The target is a META domain-containing protein from Rhodobacterales.

Target sequence: MKYLICAAALVTLFSGCKKDETVRAYGGGDATWKLVELNGTTFAADATIAFPEKGKITGTGPCNEFASTIEVPYPWFKAGQIQSSRKACPALAAETAYFRALTDATLVEVSDQVMILSNTDGLSLVFKALEQ

Starting sequence of the 75-residue minibinder: GAKSLMLIFEFYSSDGEVAVFLQITDEDDPIPKEEAFQLAIEYADDVGIDKEELKEAIENGNYKDEVEDFPESEQ

Here is the predicted structure of the unmutated complex.
Amino acid sequence: MKYLICAAALVTLFSGCKKDETVRAYGGGDATWKLVELNGTTFAADATIAFPEKGKITGTGPCNEFASTIEVPYPWFKAGQIQSSRKACPALAAETAYFRALTDATLVEVSDQVMILSNTDGLSLVFKALEQ
Amino acid sequence: GAKSLMLIFEFYSSDGEVAVFLQITDEDDPIPKEEAFQLAIEYADDVGIDKEELKEAIENGNYKDEVEDFPESEQ
Repeated sequence: MKYLICAAALVTLFSGCKKDETVRAYGGGDATWKLVELNGTTFAADATIAFPEKGKITGTGPCNEFASTIEVPYPWFKAGQIQSSRKACPALAAETAYFRALTDATLVEVSDQVMILSNTDGLSLVFKALEQ
Repeated sequence: GAKSLMLIFEFYSSDGEVAVFLQITDEDDPIPKEEAFQLAIEYADDVGIDKEELKEAIENGNYKDEVEDFPESEQ
């Protein structure tokens, strides 16, 4: 039994098992996050983001579900290619703004029940944790 | 930096629903089609698209693909 555990650990090393250093490991993975402000203005439509697994972003825009990737360590943020369905709904302009902001974010901070995405050009997305 | 692009796949389900897979990237060139298909399959459940219908559509060539500029939200 001990040798099977050791063999599993060795296979893990060869398969590239790496500690999660993304925002997920620093509080991001603890909640689904609801967007409440975009660039200082209340975001009235429904929008979320979550970090369900190492390297993965999921969420909902006002119209569509989306997925992306994250490979950079905290406190950096970089959403990979955004994958999404393309349903039309009245809030599509708000969804476009949300997806654009996600692609432009380069920094993330998590503090208690608040997560902030930002960049050096004045972008700010403020999220609040949804109850578990 | 680089201009954002939308890579769009339209897939038609057996029920006549249109499934559209959207990729938003900051690259000037789209990713290879085969890589885009693997990403679409990997994330299908997360974006509300039936994975097995998507695989079948890809195998049968039952899709359209386009590359567009991703629109600016307020510019």

All structures and effects on binding described here come from a structure prediction model, and none has been measured in the laboratory.

The first variant carries F70Y, in a loop near the binder's C-terminus, and is predicted to be damaging. In the parent sequence, Phe70 rests against Thr96, Phe99 and Arg100 of a target helix and forms a backbone hydrogen bond with Arg100. With tyrosine, the model cannot place the binder reliably, perhaps because the added hydroxyl is hard to accommodate against this helix. Phe70 is kept.

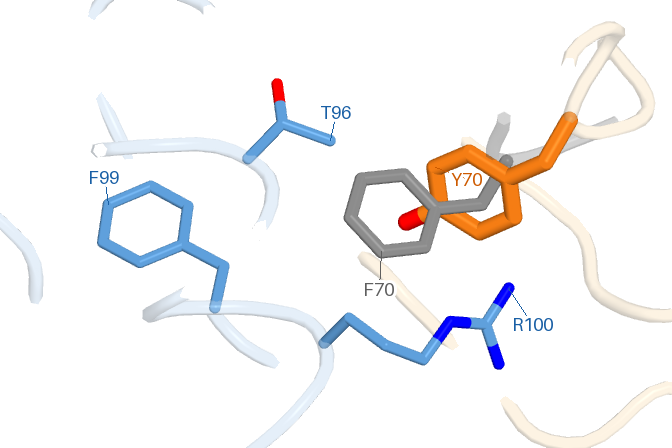
F70Y overlaid on the parent pose, with the old side chain in gray, the new one in orange and target Thr96, Phe99 and Arg100 in blue. Only one of the repeated predictions is pictured each time, with dashes for its possible hydrogen bonds; a bond that most other predictions lack is treated as absent in the text.

D46E, in the binder's first helix, is predicted to be damaging. Asp46 forms a salt bridge with target Lys56 and lies against target Thr58, whereas the glutamate variant has no dependable binding mode. Since the charge is conserved, the extra length and flexibility of the side chain are the likely cause. The substitution is dropped.

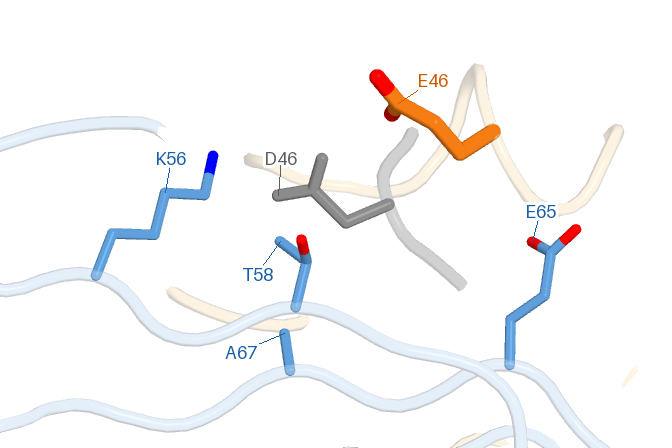
D46E superimposed on the parent pose, with target Lys56, Thr58, Glu65 and Ala67.

The loop substitution E72Y has a damaging predicted effect. Binder Glu72 only grazes target Arg100, yet the docking becomes uncertain once tyrosine replaces it. So marginal a contact does not explain the result, and the parent sequence is unchanged.

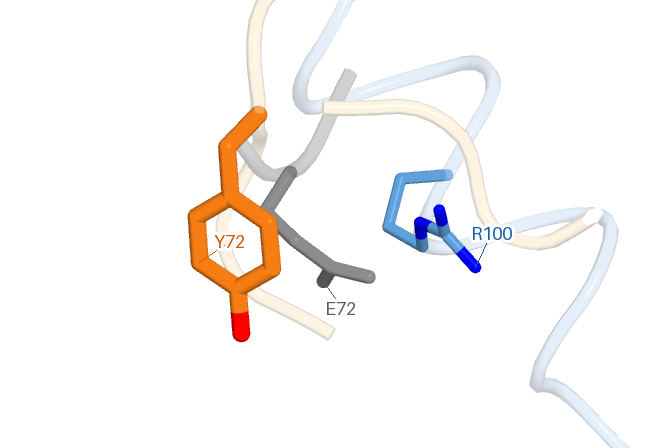
E72Y laid onto the parent pose beside target Arg100.

Q23I, in the binder's second strand, is predicted to be advantageous. Gln23 hydrogen bonds to target Gln83 and packs against it, while isoleucine makes only light contact with target Gln81, Ile82 and Gln83. Elsewhere, binder Thr25 gains a hydrogen bond to target Gln81, and binder Val47 loses contact with target Glu65. Because β-branched residues favor an extended backbone, isoleucine may steady the strand that pairs with the target, outweighing the lost hydrogen bond. Q23I enters the parent sequence.

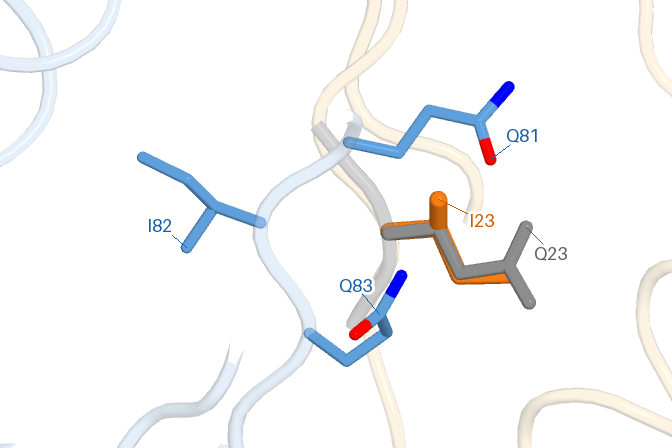
Q23I with target Gln81, Ile82 and Gln83.

On the Ile23 background, F70Y is predicted to be strongly damaging. The parent's Phe70 still lies against target Thr96, Phe99 and Arg100, and tyrosine again leaves the complex without a reliable arrangement. A loss on both backgrounds suggests that this patch prefers a wholly nonpolar ring, and phenylalanine stays.

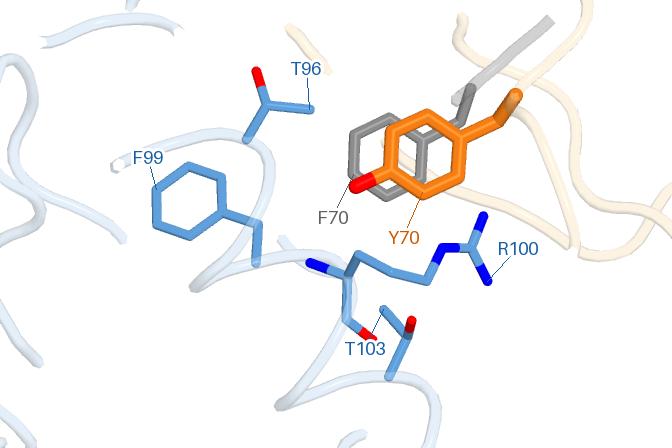
F70Y overlaid on the parent pose, with target Thr96, Phe99, Arg100 and Thr103.

For I24A, in the second strand, the prediction is severely damaging. Binder Ile24 pairs its backbone with target Ile82 and sets its side chain against target Ile82 and Phe99. The variant cannot be docked with confidence. Alanine can in principle make the same backbone hydrogen bond, so the missing hydrophobic bulk is the more plausible cause. Ile24 is retained.

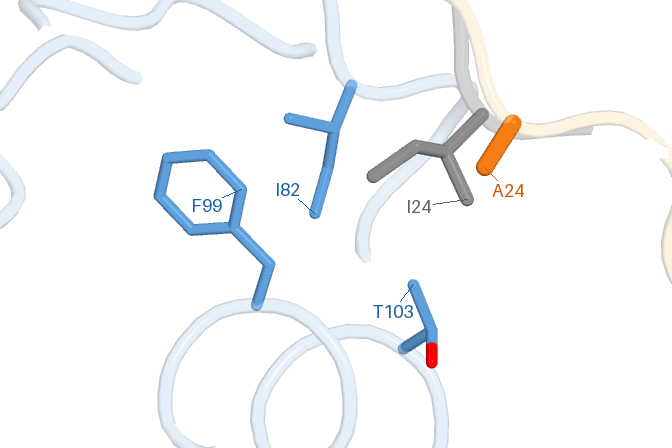
I24A on the parent pose, with target Ile82, Phe99 and Thr103.

S73D, in the binder's C-terminal loop, is predicted to be highly damaging. Ser73 sits against target Arg100 in the current parent. Although aspartate might be expected to pair with that arginine, no trustworthy complex emerges. Repulsion from nearby target Asp104 is one possibility, but the contacts do not establish it. The variant is set aside.

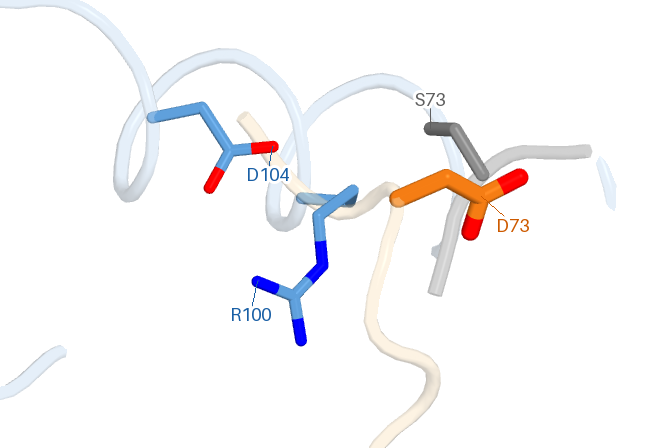
S73D superimposed on the parent pose, with target Arg100 and Asp104.

The helix substitution Y43K is predicted to be strongly damaging. Binder Tyr43 covers target Lys56, Ala67 and Gln83, and with lysine in its place the binder's position becomes uncertain. The change removes a broad aromatic surface and brings a positive charge near target Lys56, either of which could be responsible. Tyrosine remains.

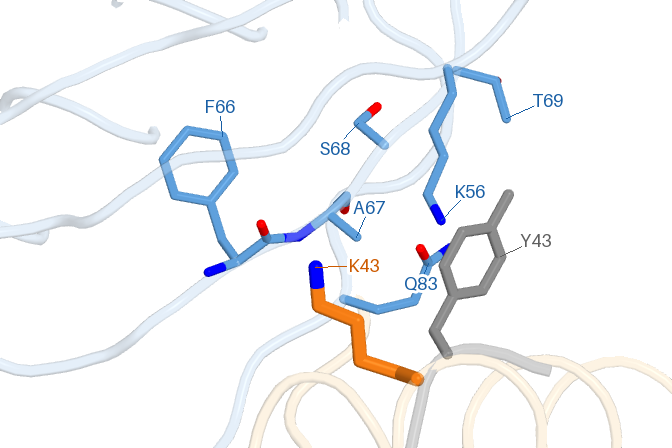
Y43K laid onto the parent pose, with target Lys56, Phe66, Ala67, Ser68, Thr69 and Gln83.

A severely damaging effect is predicted for D46T, one turn along the same helix. The parent's Asp46 is salt-bridged to target Lys56, a pairing that neutral threonine cannot make, and the model finds no convincing placement for the variant. Together with D46E, this suggests that the position needs both a negative charge and a short reach. Asp46 is kept.

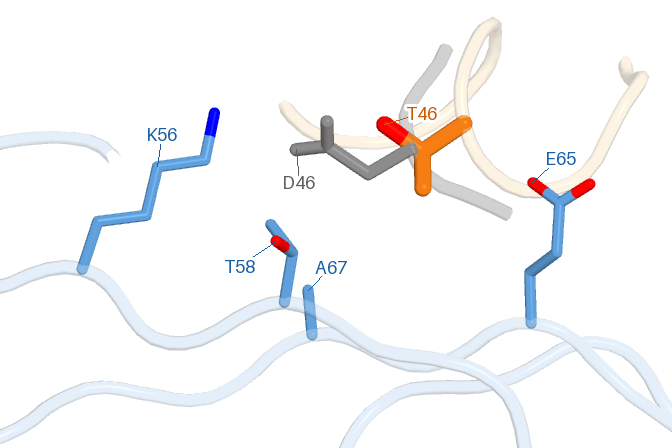
D46T overlaid on the parent pose, with target Lys56, Thr58, Glu65 and Ala67.

L22Q, in the second strand, is predicted to be advantageous. Binder Leu22 shares a backbone hydrogen bond with target Ser84. Glutamine preserves it, adds hydrogen bonds to target Ser84 and Arg86, and packs against the arginine. An amide appears better suited than a hydrocarbon to this polar stretch, where it can reinforce the strand pairing through its side chain. The parent sequence now carries L22Q and Q23I.

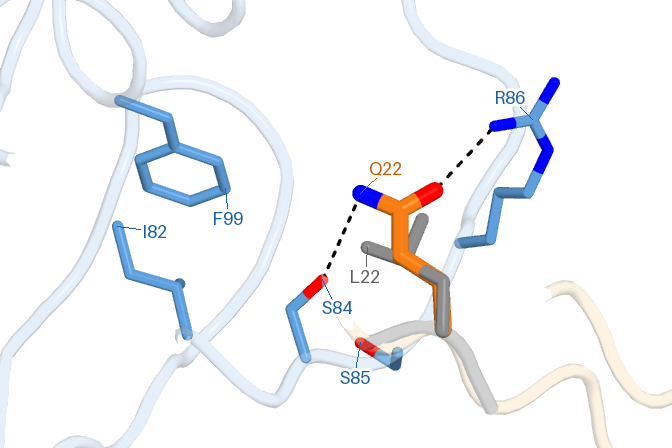
L22Q with target Ile82, Ser84, Ser85, Arg86 and Phe99.

At the neighboring strand position, F21L has an advantageous predicted effect. Binder Phe21 leans on target Gln83, whereas the smaller leucine only brushes Gln83 and Ser84. Binder Tyr43 gains contact with target Thr69, but binder Val20 loses its backbone hydrogen bond with target Arg86, and binder Thr25 no longer packs against target Gln81. These changes do not readily account for a gain, though removing the ring may let the binder's helix settle differently on the target. F21L is carried forward with L22Q and Q23I.

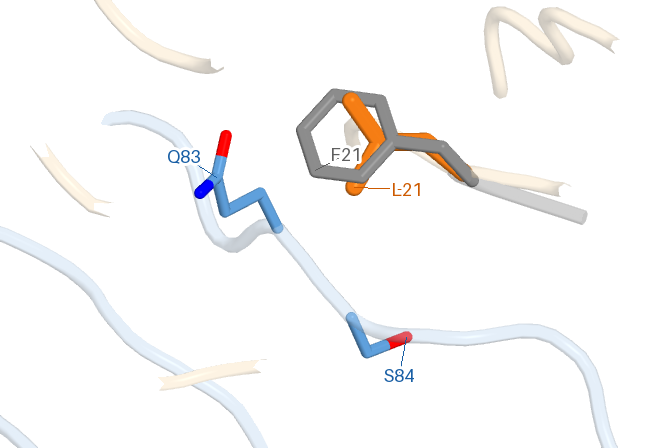
F21L with target Gln83 and Ser84.

V47F, at the end of the binder's first helix, is predicted to be damaging. Val47 contacts target Phe66, Gln83 and Ser84, and phenylalanine extends this footprint to Glu65 and Ala67. Binder Ala36 also gains a backbone hydrogen bond to target Gln83, while binder Asp46 loses its packing against target Thr58. The ring may therefore win its extra contacts by shifting the helix out of a better fit. Valine is retained.

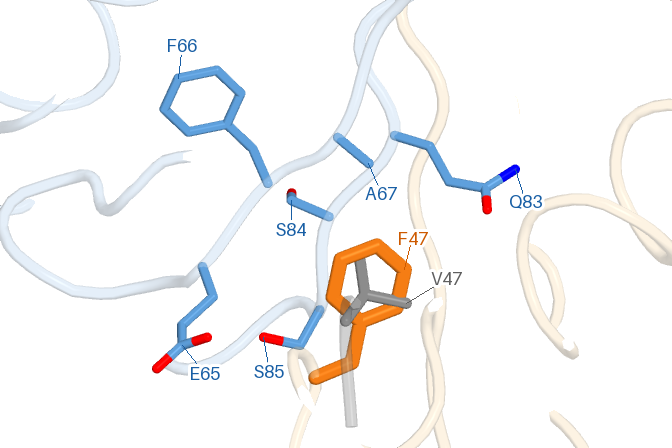
V47F with target Glu65, Phe66, Ala67, Gln83, Ser84 and Ser85.

The A44E variant, altered in the same helix, is predicted to be strongly damaging. Neither alanine nor glutamate touches the target consistently here, so the effect seems indirect. Binder Asp46 loses both its salt bridge with target Lys56 and its contact with Thr58, ending up near the like-charged target Glu65, and binder Tyr43 parts from target Thr69. A large charged residue probably disturbs how the helix sits within the binder. The substitution is not adopted.

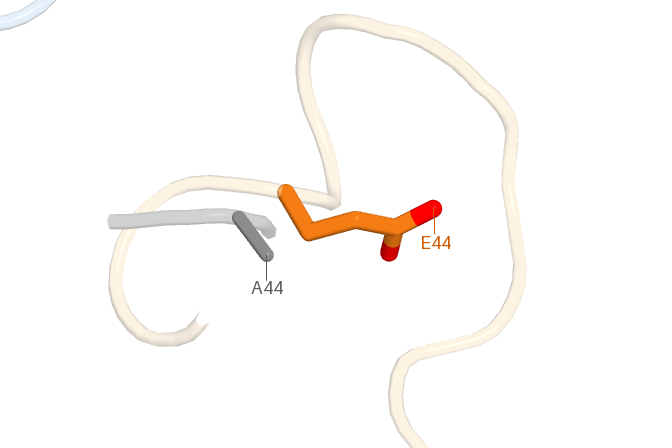
A44E, with no target residue near enough to be drawn.

In the parent sequence bearing Leu21, Gln22 and Ile23, D46T is predicted to be highly damaging. Threonine keeps the contact with target Thr58 but gives up the salt bridge to target Lys56. Binder Glu42 pairs with that lysine instead, and binder Asp26 with target Lys78, while binder Tyr43 and Val47 lose their respective contacts with target Thr69 and Phe66. The new salt bridges do not compensate, which suggests that the Asp46 pairing also helps position the helix. Aspartate stays.

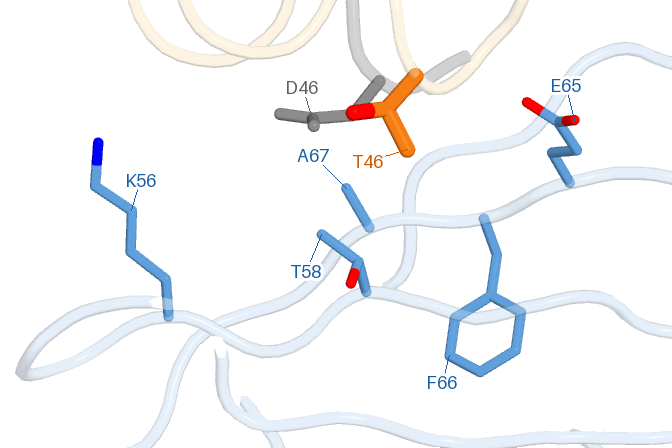
D46T with target Lys56, Thr58, Glu65, Phe66 and Ala67.

A damaging outcome is predicted for the helix substitution V47Y. Like valine, tyrosine lies against target Gln83 and Ser84, and it adds hydrogen bonds to Gln83, including its backbone, but it no longer packs against target Phe66. Binder Asp46 disengages from target Lys56 and Thr58, and binder Tyr43 from target Thr69. Both aromatic replacements thus disturb the adjacent Asp46, pointing to a size limit at position 47. The parent sequence keeps valine.

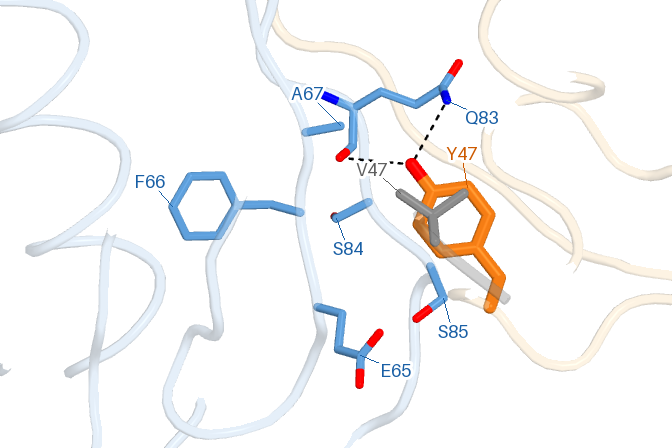
V47Y with target Glu65, Phe66, Ala67, Gln83, Ser84 and Ser85.

E68Q, in the binder's third strand, is predicted to be tolerated, with essentially no change. Glu68 forms a salt bridge with target Arg86, whereas glutamine makes only glancing contact. This ion pair seems to contribute little, possibly because binder Ile8, Val20 and Gln22 already engage the arginine. The substitution offers no clear gain and is not carried forward.

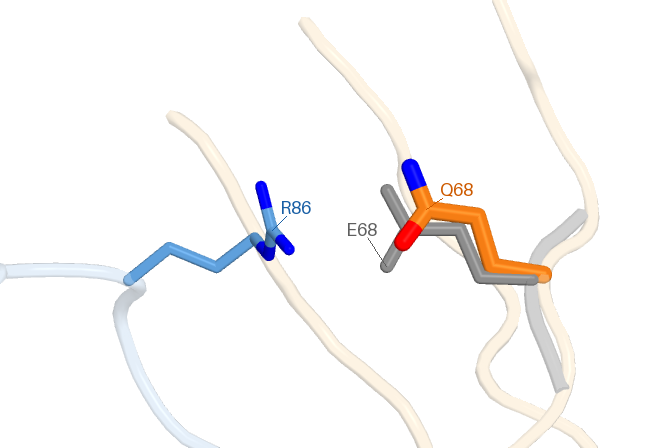
E68Q with target Arg86.

The best design overall combines F21L, L22Q and Q23I, which together are predicted to be strongly advantageous relative to the start, and its interface is modelled with confidence.

Final sequence: GAKSLMLIFEFYSSDGEVAVLQIITDEDDPIPKEEAFQLAIEYADDVGIDKEELKEAIENGNYKDEVEDFPESEQ

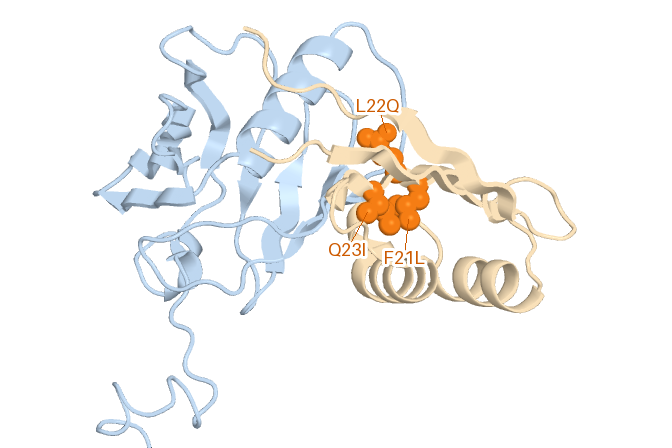
The whole final complex, with the target in pale blue, the binder in pale orange and the side chains changed by F21L, L22Q and Q23I as orange spheres.

The predictions favor a binder whose second strand pairs with the target backbone at Ile82 and Ser84. On that strand they prefer leucine to phenylalanine at 21, a glutamine at 22 that can hydrogen bond to target Ser84 and Arg86, a β-branched isoleucine at 23, and enough hydrophobic bulk at 24 to reach target Ile82 and Phe99. In the binder's helix, they favor an aromatic Tyr43, a small Ala44, a short acidic Asp46 facing target Lys56 and a compact Val47. Binder Phe70 supplies a nonpolar ring against the target helix, while the charge of binder Glu68 appears dispensable.

The predictions disfavor trimming position 24 to alanine, placing lysine at 43 or glutamate at 44, lengthening or neutralizing Asp46, and putting an aromatic ring at 47. In the binder's C-terminal loop, they argue against tyrosine at 70 or 72 and aspartate at 73. Along the binder's helix, preserving the existing fit around target Lys56 and Thr58 is expected to matter more than adding contacts.